The target is a DNA-binding helix-turn-helix protein from the Terrabacteria group.

Target sequence: MKTLKEVREAKGVKQLAVANYLGISRQTYAAYEQNQDQMSIEQARAVCKFLGCKVADIFLPQEVC

Starting antibody Fv, with VH and VL each numbered sequentially: VH: QVQLVQSGAEVKKPGSSVKVSCKASGGSLSFSSLSWVRQAPGQGLEWMGWINPVLGKTNYAQKFQGRVIITADESSNTAYMELNSLKSEDTAVYYCAKSFYEDESDSDDDDETLKVIWGQGTMVTVSS VL: DIVLTQTPLSLPVSLGDQASISCRSSQSLLNSDGDTMLHWYLQKPGQSPKLLIYKVSNRASGVPDRFSGSGSGTDFTLKISRVEAEDLGVYFCSQDDEDSRSTFGAGTKLELK

Structure prediction before any mutation:
Amino acid sequence: MKTLKEVREAKGVKQLAVANYLGISRQTYAAYEQNQDQMSIEQARAVCKFLGCKVADIFLPQEVC
Amino acid sequence: QVQLVQSGAEVKKPGSSVKVSCKASGGSLSFSSLSWVRQAPGQGLEWMGWINPVLGKTNYAQKFQGRVIITADESSNTAYMELNSLKSEDTAVYYCAKSFYEDESDSDDDDETLKVIWGQGTMVTVSS
Amino acid sequence: DIVLTQTPLSLPVSLGDQASISCRSSQSLLNSDGDTMLHWYLQKPGQSPKLLIYKVSNRASGVPDRFSGSGSGTDFTLKISRVEAEDLGVYFCSQDDEDSRSTFGAGTKLELK
């Protein structure tokens, strides 16, 4: 499972760009990267749409073996 | 870079409704929130409401609750403000406005500058 | 709703004068991020408003340094050190609260004596 920060950095996207997309402060978005559980499901879907990744790869537990 | 282009002037009768459009060009509505503000002739600015197109959230000023509907259509990159049960005191110029932060050039710090883009305004005249 | 009270409502000046406009809020504008979301706009006749100052004291892009903002809590001031003809118009303060609701002051008309 990848973190939100790892996916954002891999795509070369600044925190400010994501914050503007979500309509929140950069400081609030930075806090979400430190604790992804603080994001709403709507915010999680939006940020994954923006970054071009799957919600399940970042936010949902993986059921493996 | 981002521009907001609004629909043209309208003349309406009391009791009718108006729907003003605001189309973003050179950018997308999904990059920030958008507000609607009106100004009666010779009067000040009056905030009507706000939409976050990405999250689908809206807030309305108490004065307009029940009469205003703000929507956004992502596919057309357009926001709408509908005002119902028009009265003569609703005669005003209606603006859409969008705000966002930009980094000033390639600096070492988070040197953020607020940008606010206003549409050109739409005159709505309510007369019998 | 947060009320913003501007004084004066009309400010007659001569070119080259200093000008000072007050904006007082009904409650503190300091938010949980430590920002004070108090902004100033200028509207010239027949134009859309334009941002001058954001977060109390930061000049927007392209705004001359003769404009300055100050204040904290509930009391805020916009100053123009030397009024020029292009500065004439109506000045509004505004605020954005944490629920994404905004309000405007009633405006101050800066006009020639």
């Amino acid at each position: 499972m990848k973190t939100l920060k790892e996916v954002r950095e891999a795509k070369g996207v600044k925190q400010l760009a994501v914050a503007n997309y979500l309509g929140i402060s950069r400081q609030t978005y930075a806090a979400y990267e430190q604790n992804q559980d603080q994001m709403s499901i709507e915010q999680a879907r939006a940020v994954c749409k923006f970054l071009g990744c799957k919600v399940a790869d970042i936010f949902l537990p993986q059921e493996v073996c | 870079q981002v521009q907001l282009v609004q629909s043209g002037a309208e003349v309406k009768k009391p009791g009718s409704s108006v729907k003003v459009s605001c189309k973003a060009s050179g950018g997308s509505l999904s990059f920030s929130s958008l507000s609607w503000v009106r100004q009666a002739p010779g009067q000040g600015l009056e905030w009507m409401g706000w939409i976050n197109p990405v999250l689908g959230k809206t807030n309305y000023a108490q004065k307009f609750q029940g009469r205003v509907i703000i929507t956004a259509d992502e596919s057309s990159n357009t926001a709408y403000m509908e005002l119902n049960s028009l009265k003569s005191e609703d005669t005003a110029v209606y603006y859409c406005a969008k705000s966002f932060y930009e980094d000033e050039s390639d600096s070492d710090d988070d040197d953020e500058t607020l940008k606010v883009i206003w549409g050109q305004g739409t005159m709505v005249t309510v007369s019998s | 709703d947060i009320v913003l009270t501007q004084t004066p409502l009309s400010l007659p000046v001569s070119l080259g004068d200093q000008a000072s406009i007050s904006c007082r809020s009904s409650q503190s504008l300091l938010n949980s991020d430590g920002d004070t979301m108090l902004h100033w706009y200028l509207q010239k006749p027949g134009q859309s408003p334009k941002l001058l100052i954001y977060k109390v004291s930061n000049r927007a892009s392209g705004v001359p340094d003769r404009f300055s903002g100050s204040g904290s809590g509930t009391d805020f001031t916009l100053k123009i050190s030397r009024v020029e003809a292009e500065d004439l118009g109506v000045y509004f303060c505004s605020q954005d609260d944490e629920d994404s609701r905004s309000t405007f002051g009633a405006g101050t008309k800066l006009e020639l004596k």

None of these binders has been made or assayed, so all structures and effects on binding are predictions.

Trial 1 makes VH Y101V in CDR-H3, and the variant is expected to be a weaker binder than the starting design. The tyrosine lies against target L16, while its backbone hydrogen-bonds to target N20. With valine, the complex cannot be modelled reliably. A short, branched side chain may fail to reach L16 or to support the loop as the ring does. The starting design remains the current lead.

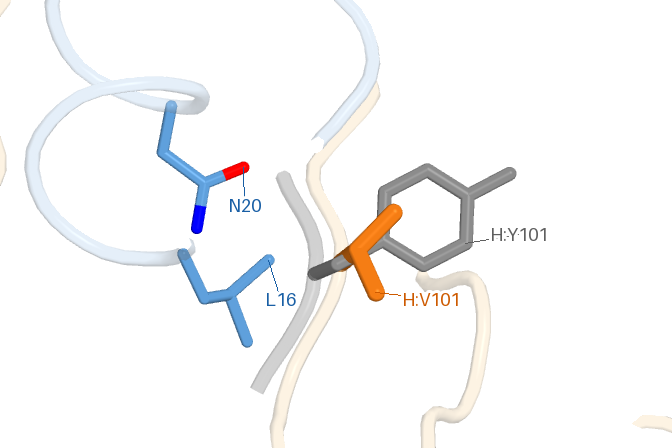
VH Y101V beside target L16 and N20, with the old side chain in gray, the new one in orange and target residues in blue. These views use one predicted model apiece and draw its polar contacts as dashes; the description keeps to bonds found in a majority of the models.

Trial 2 combines VH F31V in CDR-H1 with VH D103Q in CDR-H3 and is predicted to be neutral. Position 31 exchanges packing against target Y21 for a hydrogen bond between their backbones. Position 103 gives up its salt bridge to target K14 and rests against target L16, and the bridge from VH D110 to target R26 also disappears. The new contacts may offset the losses, or these bridges may be worth little. Neither mutation is kept.

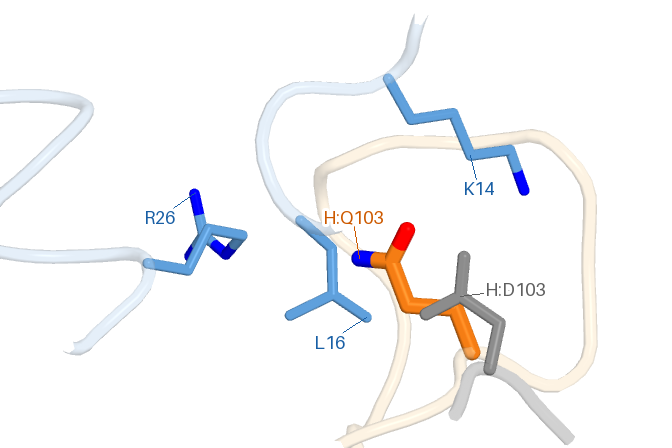
VH D103Q with target K14, L16 and R26.

Trial 3 pairs VH D110Q with VH E112M in CDR-H3, a combination predicted to be deleterious. Both acids form salt bridges with target R26, and E112 also packs against that arginine and target L16. The variant has no dependable pose. Removing the negative charge around R26 is a plausible cause, though the two mutations cannot be separated here. The current lead stays.

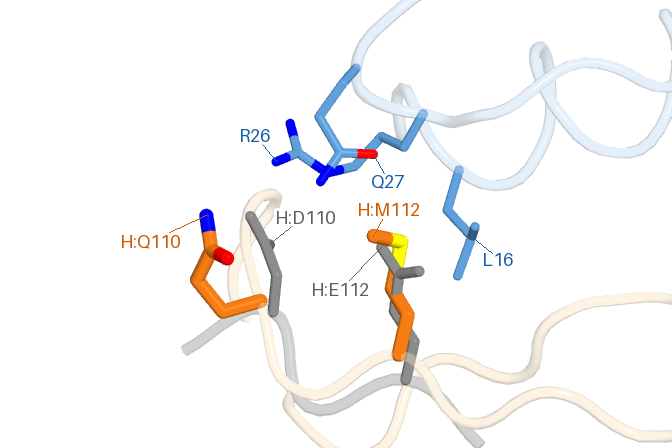
VH E112M and VH D110Q with target L16, R26 and Q27.

Trial 4 introduces VH V54T in CDR-H2 and VH F100P in CDR-H3, giving what is expected to be a much weaker binder. V54 sits against target Y21, whereas F100 only grazes target N20. Where the new residues lie is uncertain. Threonine brings a hydroxyl to a nonpolar contact, and proline restricts the backbone just before VH Y101, so either could be responsible. Both are dropped.

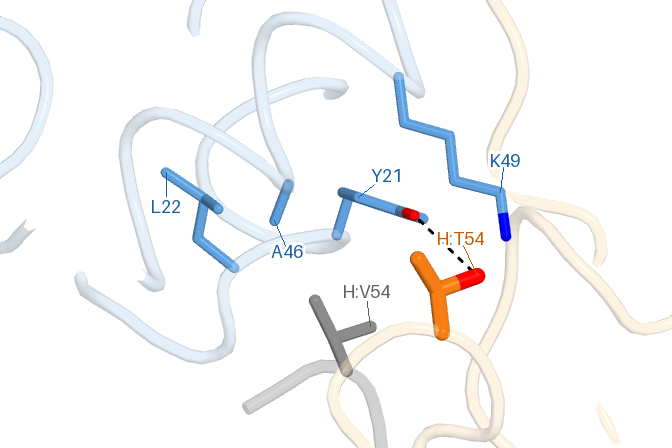
VH V54T with target Y21, L22, A46 and K49.

Trial 5 makes VH D110S alone, which is predicted to be neutral. Serine loses the salt bridge to target R26 and finds no lasting contact of its own, and the bridge from VH D103 to target K14 goes too. As in trial 2, these bridges appear dispensable, perhaps because solvent competes for them and VH E112 still pairs with R26. This suggests E112M was the costlier part of trial 3. The current lead is unchanged.

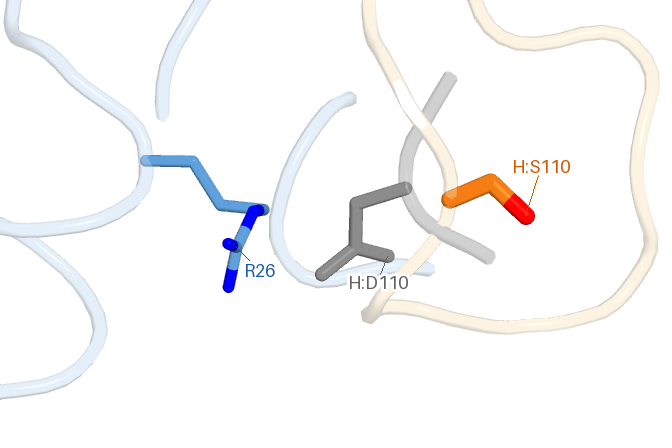
VH D110S with target R26.

Trial 6 combines VH N52V in CDR-H2 with VH Y101W, and the result is expected to be a much stronger binder. N52 hydrogen-bonds to the backbone of target L22, whereas valine packs against that residue. Tryptophan preserves the contact with target L16 and the backbone hydrogen bond to target N20, while offering a larger ring system. Nearby, VH V54 gains contact with target A46. Better nonpolar packing probably explains the gain, but neither mutation can be credited alone. This design becomes the current lead.

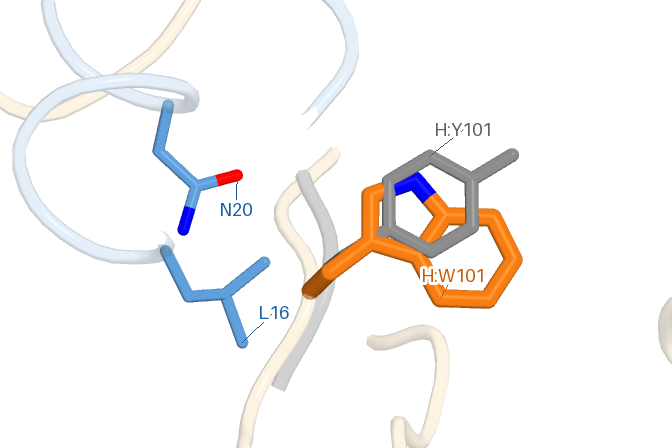
VH Y101W with target L16 and N20.

Trial 7 tests VH F100Q with VH E112P, and the pair is predicted to be strongly deleterious. In the current lead F100 rests against target N20, and glutamine does the same. Proline at 112 still touches target L16 but loses both the packing and the salt bridge with target R26. That loss is a likely cause, although proline may also distort CDR-H3, and the ring of F100 may help to shape the loop. Neither mutation is carried forward.

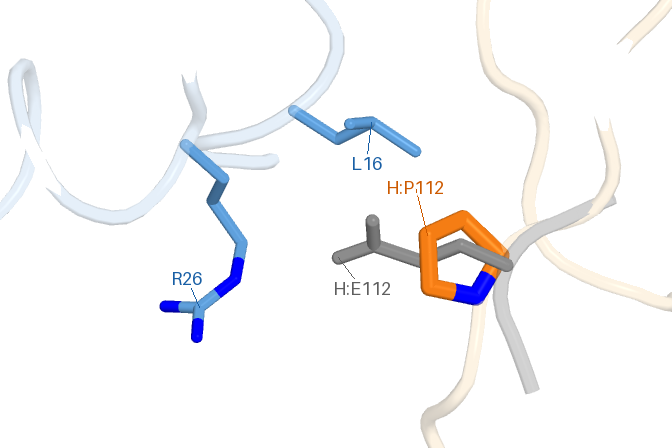
VH E112P with target L16 and R26.

Trial 8 places VH S30W in CDR-H1, and this is expected to be a much weaker binder. Serine and tryptophan both make only glancing contact with target Y21, while neighbouring VH F31 gains packing against it. The contacts do not explain so large a penalty, though the bulky ring might disturb the loop. The current lead keeps its serine.

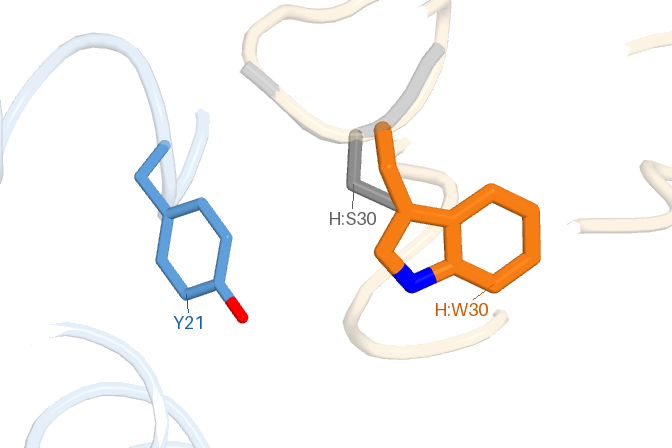
VH S30W with target Y21.

Trial 9 makes VH L55H in CDR-H2 and VH W101D, which together are predicted to be strongly deleterious. L55 lies along target E42 and Q43, and W101 covers target L16 while its backbone bonds to target N20. No trustworthy arrangement emerges for the variant. Both mutations make a packing residue more polar, and a small, charged aspartate seems especially ill suited to leucine. This agrees with trial 1, although histidine may share the blame. Both are discarded.

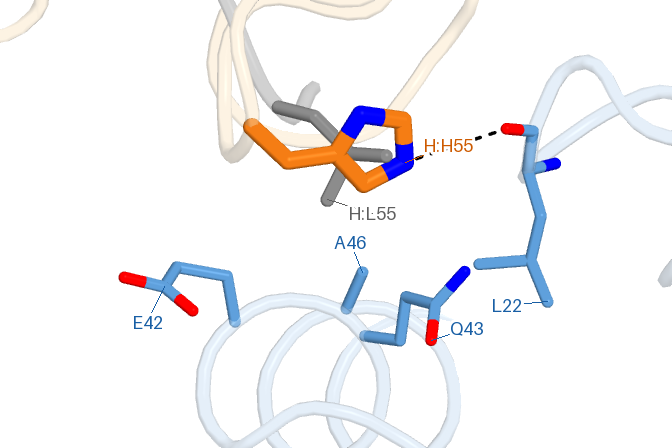
VH L55H with target L22, E42, Q43 and A46.

Trial 10 pairs VH S32T in CDR-H1 with VH D106E in CDR-H3, and the variant is expected to be a much weaker binder. Before and after, position 32 only brushes target N20 and position 106 only brushes target K14. The contacts offer no explanation for the cost of these conservative mutations, and the current lead stands.

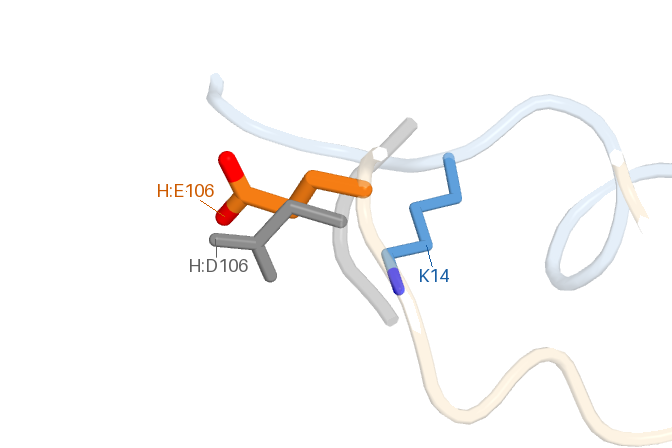
VH D106E with target K14.

Trial 11 tries VH S30R, which is predicted to be strongly deleterious. Arginine, like serine, hardly reaches target Y21, so the contacts again give no reason. Since tryptophan and arginine differ in chemistry but are both large, the loop may need a small residue here. The mutation is not kept.

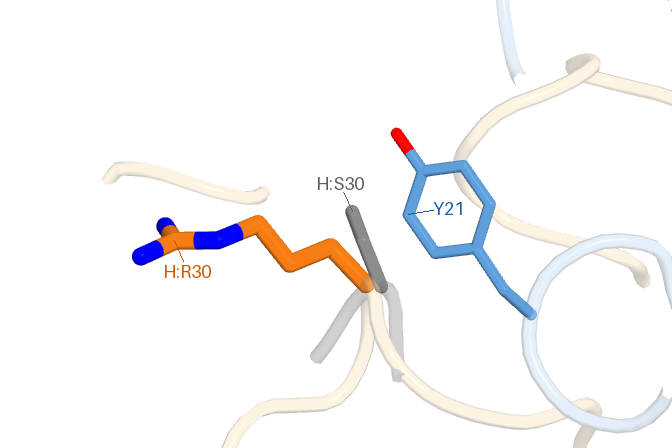
VH S30R with target Y21.

Trial 12 makes VH V54A, and the design is expected to be a stronger binder. Valine touches target Y21 and A46, while alanine keeps only the Y21 contact. The space between these helical residues may be tight, so that a methyl group lets CDR-H2 settle more comfortably even with a contact lost. With V54A added to VH N52V and Y101W, this is the current lead.

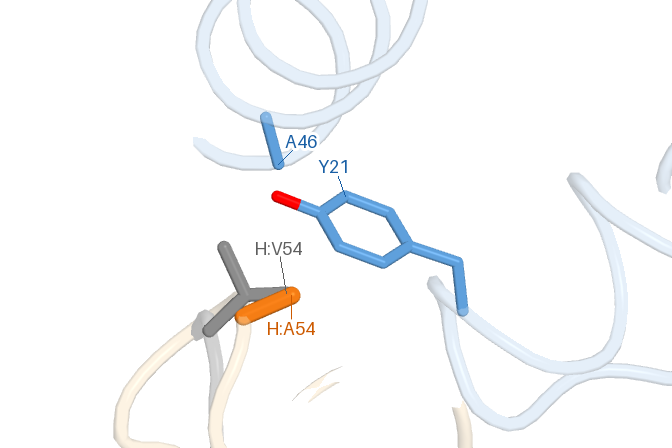
VH V54A with target Y21 and A46.

Trial 13 combines VH D103Q and VH E112Q and is predicted to be strongly deleterious. D103 now only skims target K14 and L16, and its replacement skims K14. Glutamine at 112 keeps the packing against target L16 but loses the salt bridge to target R26. Glutamine is nearly the same shape as glutamate, and D103Q was part of a neutral pair earlier, so the missing charge at 112 is the likelier cause. The current lead retains both acids.

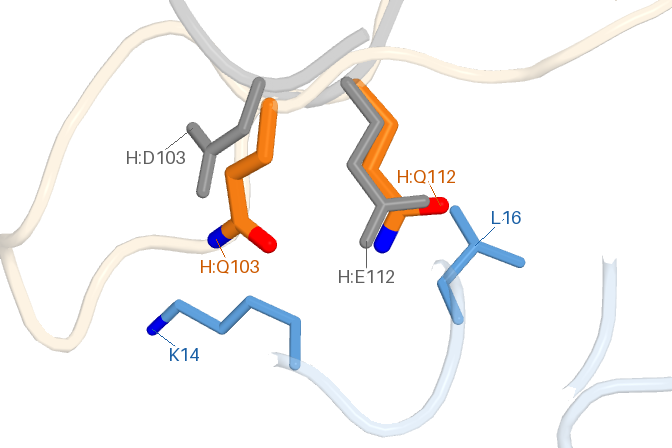
VH E112Q and VH D103Q with target K14 and L16, the old binder superimposed on the new pose.

Trial 14 brings together VH S33K in CDR-H1 and VL E98Y in CDR-L3, and the pair is predicted to be beneficial. Position 33 has only marginal contact with target N20 as either serine or lysine. VL E98 has no consistent partner on the target, whereas tyrosine lies against target I24 and S25. An aromatic ring covering this loop is the visible gain, though a contribution from the lysine cannot be excluded. Both mutations enter the current lead.

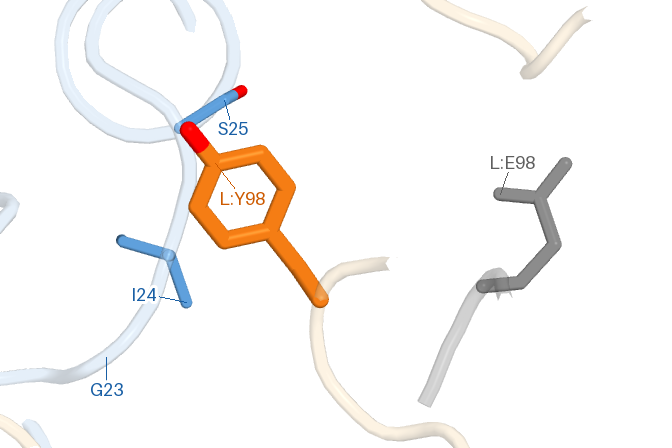
VL E98Y with target G23, I24 and S25, the old binder superimposed on the new pose.

Trial 15 tests VH F100V with VL Y98R, yielding what is expected to be a weaker binder. Position 100 stays at the fringe of target N20. Arginine keeps contact with target S25 and adds a hydrogen bond to target T28, but loses target I24. The polar bond may not repay the lost hydrophobic packing, or valine may support CDR-H3 less well than phenylalanine. Neither mutation is retained.

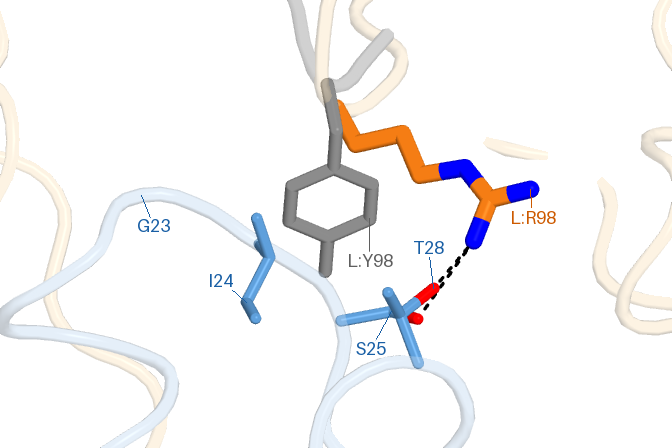
VL Y98R with target G23, I24, S25 and T28.

Trial 16 makes VH S30H and VL Y98L, a pairing predicted to be deleterious. Leucine keeps the contacts with target I24 and S25, and histidine, like serine, scarcely meets target Y21. However, VH F31 trades its backbone hydrogen bond with Y21 for packing against it. This fits the idea that larger residues at 30 disturb CDR-H1, although leucine may also cover the target loop less well than a flat ring. The current lead stays.

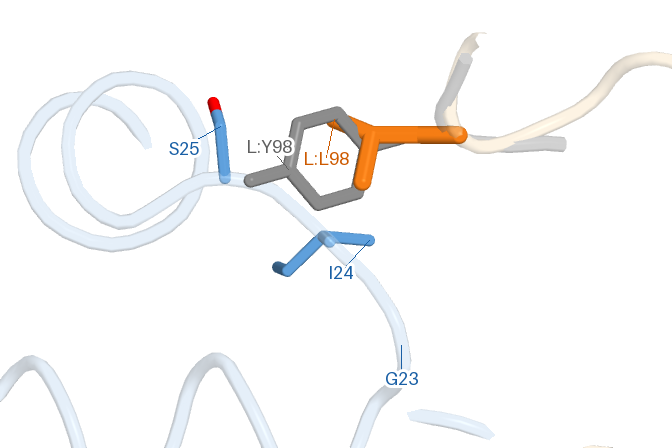
VL Y98L with target G23, I24 and S25.

The best design overall comes from trial 14 and carries VH S33K, N52V, V54A and Y101W with VL E98Y. It is expected to be a much stronger binder than the starting design, and its interface is modelled with confidence.

Final design: VH: QVQLVQSGAEVKKPGSSVKVSCKASGGSLSFSKLSWVRQAPGQGLEWMGWIVPALGKTNYAQKFQGRVIITADESSNTAYMELNSLKSEDTAVYYCAKSFWEDESDSDDDDETLKVIWGQGTMVTVSS VL: DIVLTQTPLSLPVSLGDQASISCRSSQSLLNSDGDTMLHWYLQKPGQSPKLLIYKVSNRASGVPDRFSGSGSGTDFTLKISRVEAEDLGVYFCSQDDYDSRSTFGAGTKLELK

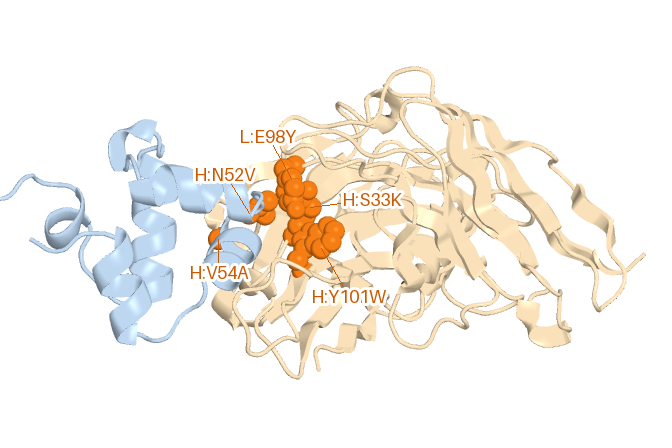
The whole final complex, with the target in pale blue, the binder in pale orange and side chains that differ from the start as orange spheres.

Against this target, the predictions favor a CDR-H3 with a large aromatic residue at VH 101, covering target L16 and bonding through its backbone to target N20, and glutamate at VH 112 to pair with target R26. In CDR-H2 they favor nonpolar residues of modest size: VH V52 against target L22 and G23, VH A54 against target Y21, and VH L55 along target E42 and Q43. Tyrosine is the preferred residue among those tried at VL 98, over target I24 and S25. Several of these preferences rest on paired mutations.

The modelled interface also includes VH F31, which bonds to the backbone of target Y21 and packs against target F50. Framework residue VH E74 forms a salt bridge with target K49, and VL D33 hydrogen-bonds to target S25 and touches target Q27, though no trial varies either. The starting salt bridges from VH D103 and D110 appear optional.

The predictions argue against bulky residues at VH 30, small or acidic ones at VH 101 and loss of the charge at VH 112. Every pair that replaces VH F100 is also predicted to be deleterious, as is VH S32T with D106E, so a residue that hardly touches the target is not necessarily free to change.